# Nanobody edits against a Geomicrobium DUF3219 protein

Target, a DUF3219 domain-containing protein from Geomicrobium: MIHIKLDDNHIEAMDWAEDDQSIHFTFQVHSNDYHAVTTLLYRQRFLVTIPDQNRSFNGSIINYSTSITNLYEPDQVGTFSLTLQKEGDVHEA

Starting nanobody, numbered sequentially along the chain: QVQLQESGGGLVQAGGSLRLSCAASGSIVSRFSSTWYRQAPGKQREWVATMLLDGRTLYASSVEGRFTLSRDNAKNTVYLQMNSLKPEDTAVYYCNLIRFSDSYWGQGTQVTVSS

Modelled complex:
Amino acid sequence: MIHIKLDDNHIEAMDWAEDDQSIHFTFQVHSNDYHAVTTLLYRQRFLVTIPDQNRSFNGSIINYSTSITNLYEPDQVGTFSLTLQKEGDVHEA
Amino acid sequence: QVQLQESGGGLVQAGGSLRLSCAASGSIVSRFSSTWYRQAPGKQREWVATMLLDGRTLYASSVEGRFTLSRDNAKNTVYLQMNSLKPEDTAVYYCNLIRFSDSYWGQGTQVTVSS
């Protein structure tokens, strides 16, 4: 479990896999937040922050997938899978 | 606006048990993932356990089998049951509730395990 930020959004990241060029992780979102997560995905690029490792870098979406099949169903939990390309470090802090 | 109140810490002998509570204002714990962290003096903050939004629980290897998460949605409270406590469990324990756009932290509760 890794706590991360995508811009100003907070995620408990599961299934973290990282190499020199990319990262992959999954996270869960309650249906009340589906609009916020889809808004983030439309931006395509964002700052990735890993506070406990003092790292941040810009990432752009290579691929994503989701378990969501009905956006209108209340009280659902969606799983998102996200693969980002690293675009160079903003800083190593 | 969410406010968290942690409670249940204290002094306990090795082998003892404590139950920590993280009570939130409002009816929101079912919409947040809930995580316990701990920090001993001079050490980095350490992940302890997480309850995911779907109810699955994950534990750090150092506490697995001894600690158990539970949630009471009616009381808007998350619990960490700590059994078979060891001196190395001594730390300030923090509750963190996260949804996609929001993160809330408690002020911490001290757990001290004497040998």

All structures and binding outcomes here came from computation, not measurement.

## 1. L52Y and L53M

L52Y with L53M gave a predicted gain in affinity over the starting design. In CDR2, L52 had packed against target M14, while Y52 also reached M1 and E12. M53 kept the leucine's backbone hydrogen bond to target Q28 and its packing against Q28, V29, H30 and V77. The broader aromatic surface may have helped, but neither edit was tested alone. This variant became the current lead.

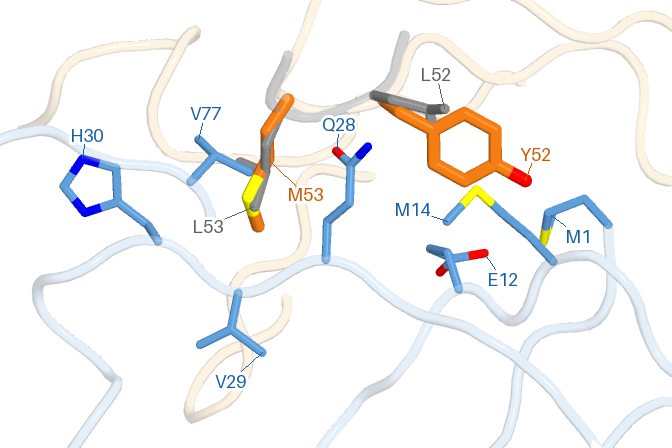
L52Y and L53M with target M1, E12, M14, Q28, V29, H30 and V77; old side chains are gray, new ones orange and target residues blue. Only one of the repeated predictions is pictured each time, with dashes for its possible hydrogen bonds; some don't hold up in repeat predictions, and the text doesn't count them.

## 2. L58R

The L58R variant was predicted to bind about as well as the current lead. L58, in CDR2, had rested against target M1, whereas arginine found no lasting contact. That hydrophobic contact apparently contributed little, and leucine stayed.

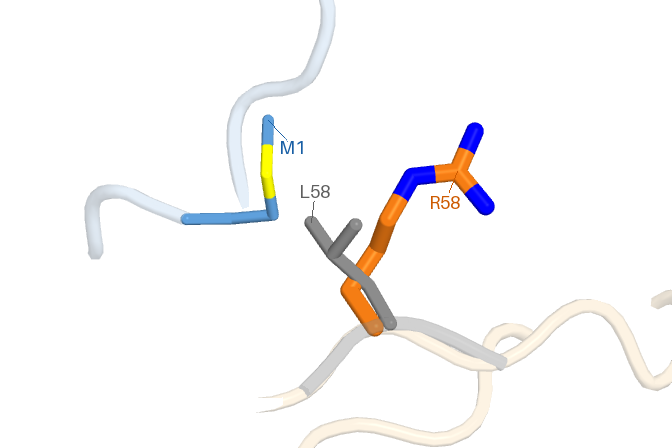
L58R with target M1.

## 3. F100H

F100H was computed to be strongly negative for binding and was dropped. In CDR3, F100 had nestled among target N9, I11, F27, V29, D33, A36, V37 and L40, pairing its backbone with H10. The variant could not be placed reliably on the target. A smaller, polar ring probably suited this largely hydrophobic pocket poorly.

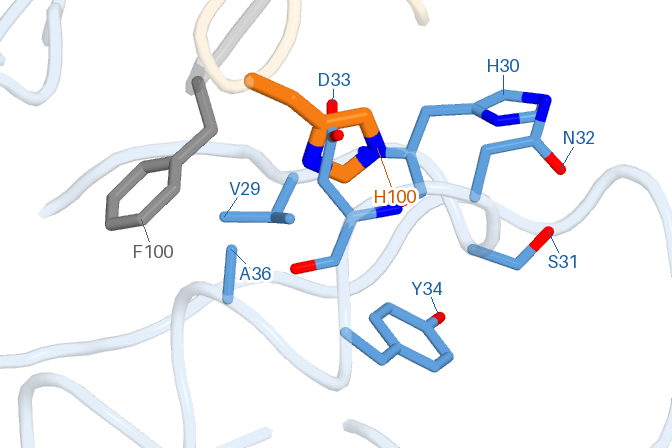
F100H laid onto the earlier design's pose, with target V29, H30, D33 and A36.

## 4. T50D and R99Y

For T50D with R99Y, the predicted verdict was a severely impaired binder. T50 in CDR2 had touched target M1, and R99 in CDR3 had formed a salt bridge with target D33. No dependable binding mode emerged. Adding an acid beside methionine or removing the salt bridge could each have been costly, and neither edit was kept.

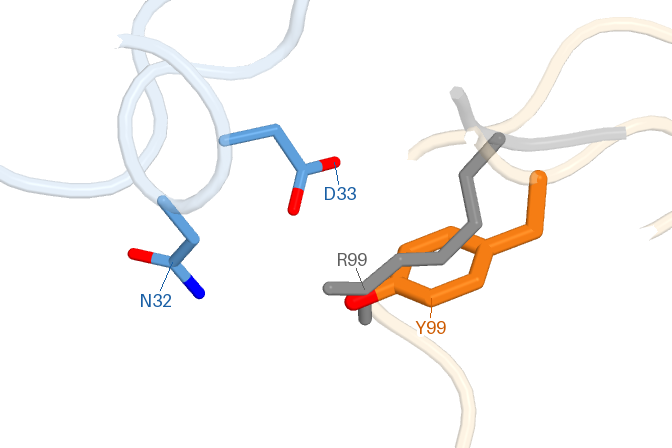
R99Y with target N32 and D33.

## 5. S33N

Against the current lead, S33N likely won on predicted binding. Serine and asparagine at this CDR1 position both packed against target E12, and the differences lay elsewhere. Binder Y52 gained a hydrogen bond to the target A13 backbone, binder F100 and S101 gained backbone hydrogen bonds to target D33, and binder T50 left target M1. The larger side chain may have helped seat the neighboring loops. This variant became the current lead.

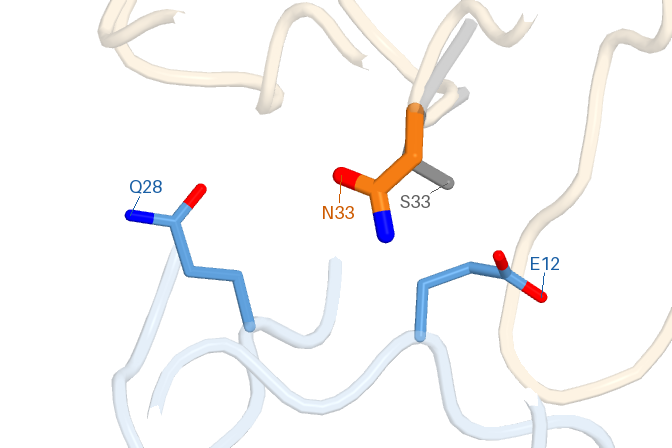
S33N with target E12 and Q28.

## 6. F100I

F100I probably lost affinity, according to the prediction, and was set aside. Isoleucine kept the backbone pairing with target H10 and packed against N9, F27, V29 and V37, but missed I11, D33, A36 and L40. The backbone hydrogen bonds from binder positions 100 and 101 to target D33 disappeared, as did binder I98's contact with target H3. Hydrophobicity alone seemed insufficient without the ring's size and shape.

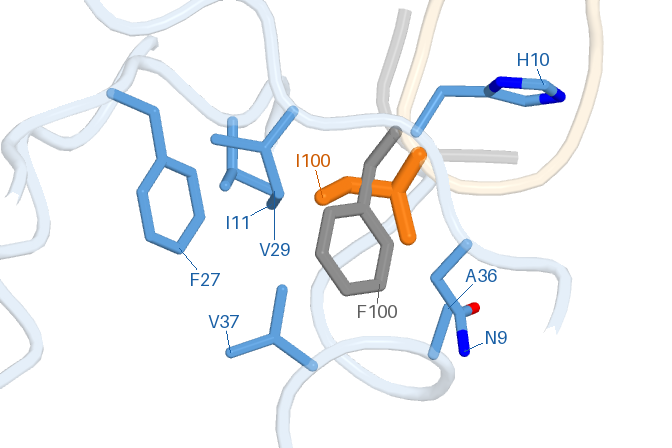
F100I with target N9, H10, I11, F27, V29, A36 and V37.

## 7. Y52N

Y52N brought a large predicted loss of affinity. Y52 had lain against target E12 and M14 and hydrogen-bonded to the A13 backbone, but the variant's placement was uncertain. Asparagine was probably too short and polar to cover that surface, so tyrosine stayed.

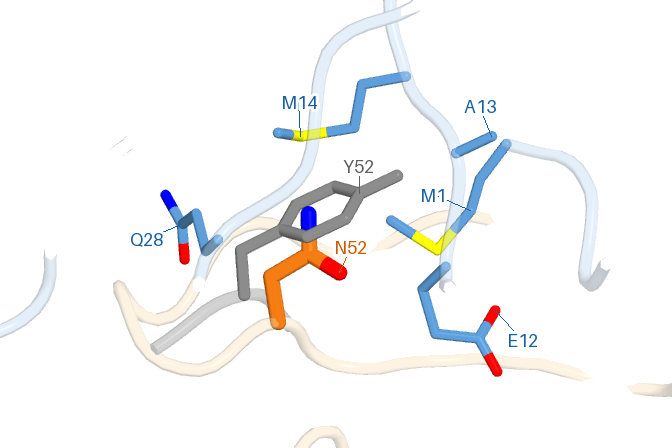
Y52N with target M1, E12, A13, M14 and Q28.

## 8. M53Y and D54N

The M53Y and D54N variant was modelled as a much weaker binder than the current lead. M53 had fitted against target Q28, V29, H30 and V77, while its CDR2 neighbor D54 had hydrogen-bonded to Q28 through backbone and side chain. No convincing complex was obtained. A rigid ring may have crowded the methionine's site, though the edits' effects could not be separated. Both were discarded.

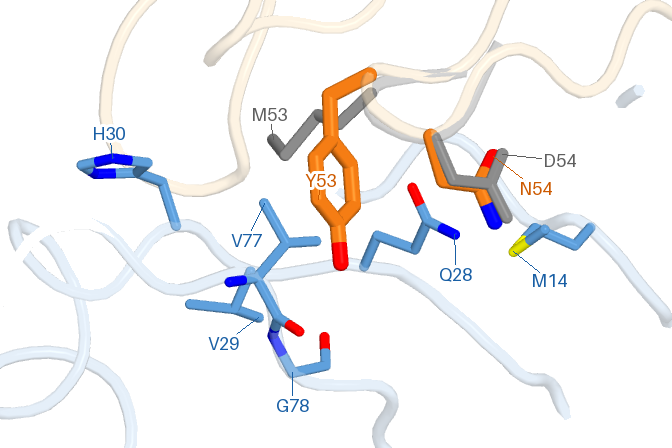
M53Y and D54N laid onto the earlier design's pose, with target Q28, V29, H30 and V77.

## 9. Y52Q

Computed against the current lead, Y52Q was sharply negative for binding and was not kept. Glutamine offered more reach than asparagine, yet again the binder had no trustworthy position. Since leucine had been tolerated in the starting design, nonpolar bulk against target M14 seemed to matter more than hydrogen-bonding ability alone.

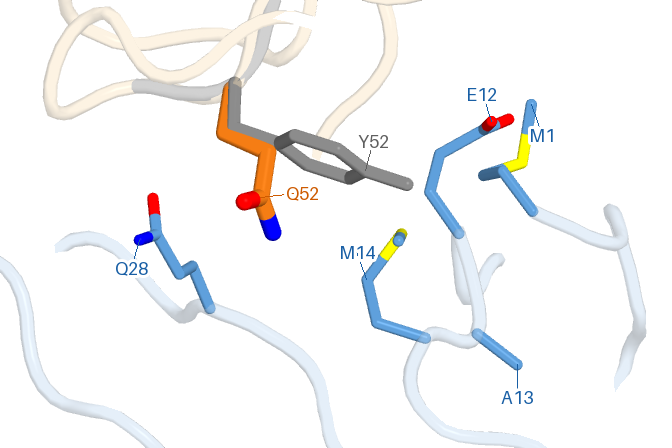
Y52Q with target M1, E12, A13, M14 and Q28.

## 10. M53L and D54N

The predicted verdict on M53L with D54N was an impaired binder, and neither edit was adopted. L53 matched the methionine's contacts. N54 still packed against target Q28 and kept the backbone hydrogen bond, but lost the side-chain one. Binder R31 also lost its salt bridge with target D75, and binder S101 its backbone hydrogen bond to target D33. Aspartate may have been the better partner for the Q28 amide, although leucine could also have contributed.

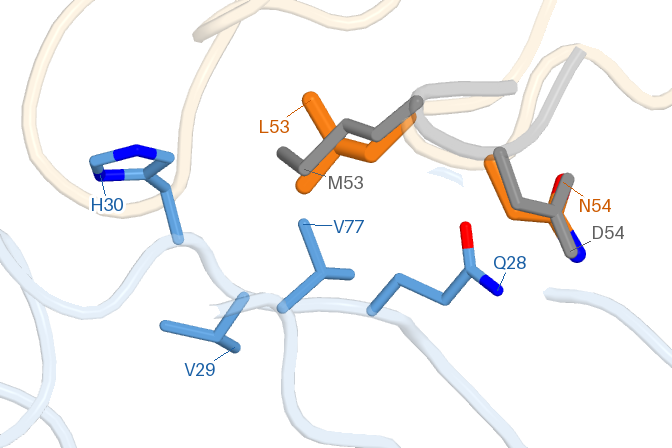
M53L and D54N with target Q28, V29, H30 and V77.

## 11. M53L and F100N

Against the current lead, M53L with F100N likely lost heavily on predicted binding, and both were dropped. The model could not settle how this variant bound. L53 had preserved its contacts in the previous variant, so suspicion fell mainly on the small, polar N100 replacing a ring in the hydrophobic pocket.

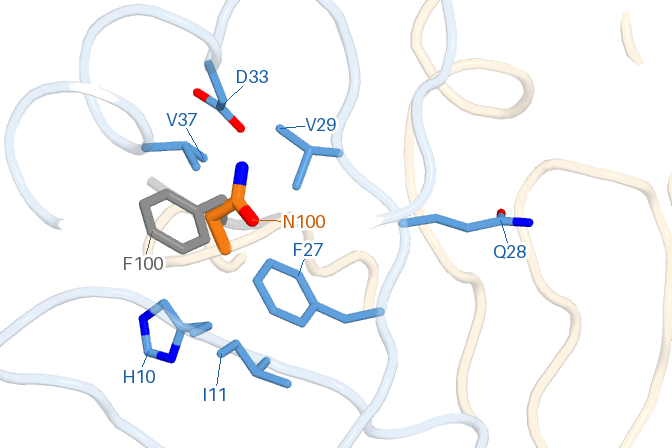
F100N laid onto the earlier design's pose, with target H10, I11, F27, V29, D33 and V37.

## 12. R56H

R56H probably made no real difference to computed affinity. In CDR2, R56 had only grazed target M14 and Q28, whereas histidine packed against M14. The position appeared peripheral, and the current lead kept arginine.

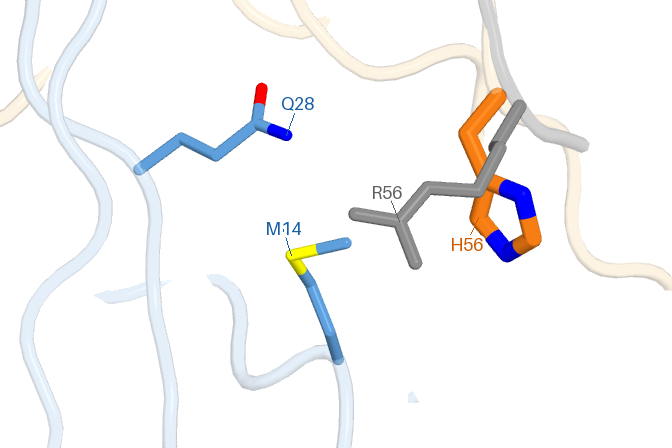
R56H with target M14 and Q28.

## 13. F100Y

F100Y produced a large predicted loss of affinity and was rejected. Tyrosine retained the backbone pairing with target H10 and packed against D33, A36 and V37, but lost N9, I11, F27 and L40. Binder positions 100 and 101 lost their backbone hydrogen bonds to target D33, and binder Y52 lost target E12 and A13. The pocket probably could not accommodate the added hydroxyl, which may have shifted the whole binder.

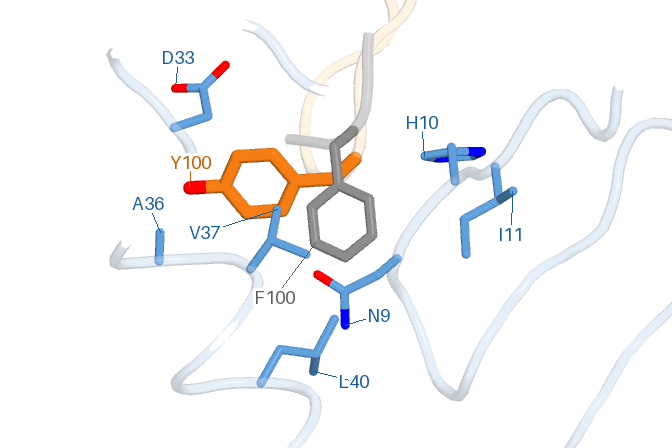
F100Y with target N9, H10, I11, D33, A36, V37 and L40.

## 14. M53L and D54L

The M53L and D54L variant was predicted to be a weaker binder than the current lead and was not carried forward. L53 again preserved the methionine's contacts. L54 kept the packing and backbone hydrogen bond with target Q28 and reached V77, but could not form the side-chain bond. Binder S101's backbone bond to target D33 also vanished. Extra packing apparently did not replace the polar contact, though M53L again clouded the comparison.

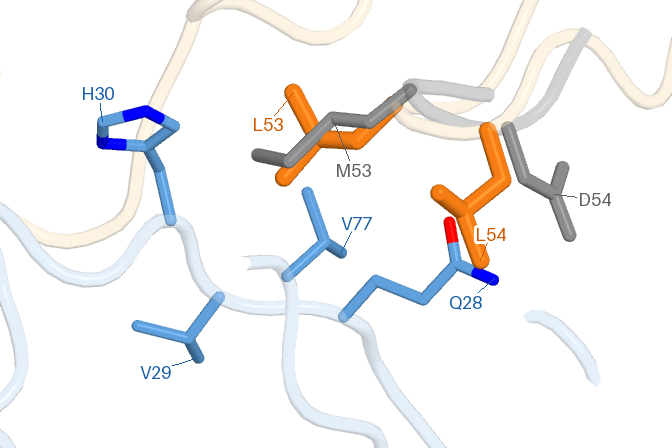
M53L and D54L with target Q28, V29, H30 and V77.

## 15. Y52R and F100T

Y52R with F100T was computed to be strongly negative for binding, and both edits were discarded. The variant had no credible placement. It removed the rings from the target's M14 surface and hydrophobic pocket together, and either loss might have sufficed. Arginine's potential to pair with target E12 brought no evident rescue.

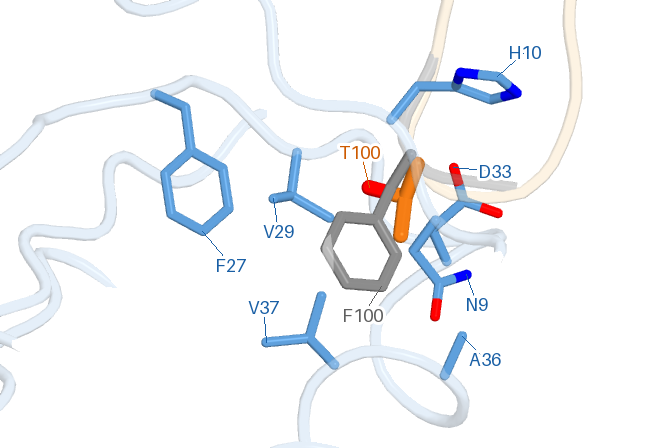
F100T laid onto the earlier design's pose, with target N9, H10, F27, V29, D33, A36 and V37.

## 16. M53Q and D54H

For M53Q with D54H, the predicted verdict was a greatly impaired binder, and neither edit was retained. Q53 touched only target H30 and H54 only V77, leaving no hydrogen bonds from them to Q28. Binder R31 lost target H30 and D75. Binder N33 traded packing for a hydrogen bond to target E12, binder T35 also bonded to E12, and binder R45 touched target D52. These new contacts suggested a shifted binder that no longer held Q28.

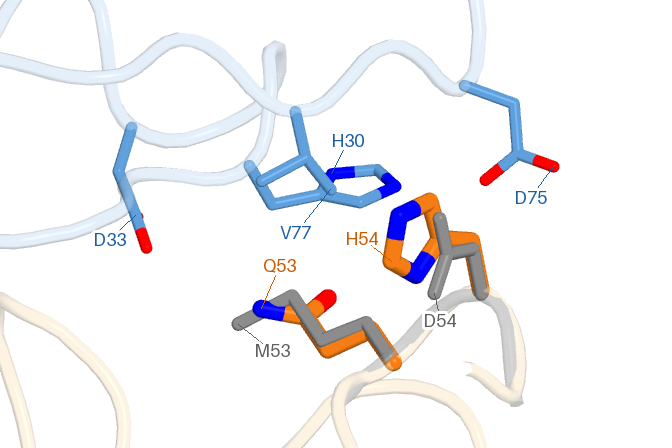
M53Q and D54H, with the old binder laid onto the new pose, beside target H30, D33, D75 and V77.

## The resulting design

The best design carried S33N, L52Y and L53M. It was predicted to bind far better than the start, with moderate confidence in the modelled interface.

Final sequence: QVQLQESGGGLVQAGGSLRLSCAASGSIVSRFNSTWYRQAPGKQREWVATMYMDGRTLYASSVEGRFTLSRDNAKNTVYLQMNSLKPEDTAVYYCNLIRFSDSYWGQGTQVTVSS

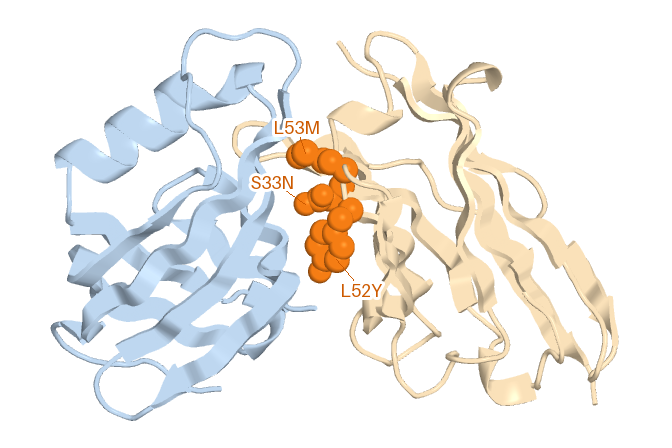
The final complex, with the target pale blue, the binder pale orange and side chains that differ from the start as orange spheres.

## What this target wants

The predictions favored phenylalanine at binder position 100, filling the pocket lined by target I11, F27, A36, V37 and L40 while pairing with the H10 backbone. They disfavored polar, smaller or hydroxyl-bearing replacements. Binder R99 and S101 engaged target D33 nearby, though neither was tested alone.

In CDR2, the predictions favored tyrosine at 52 against target E12, A13 and M14, and argued against amides there. Methionine at 53 and aspartate at 54 were the preferred pair around target Q28, suggesting a flexible hydrophobic chain beside a short hydrogen-bond acceptor. Every replacement of that pair lowered predicted affinity.

In CDR1, asparagine was favored over serine at 33, beside target E12. Binder positions 56 and 58 each tolerated the replacement tried, without predicted benefit.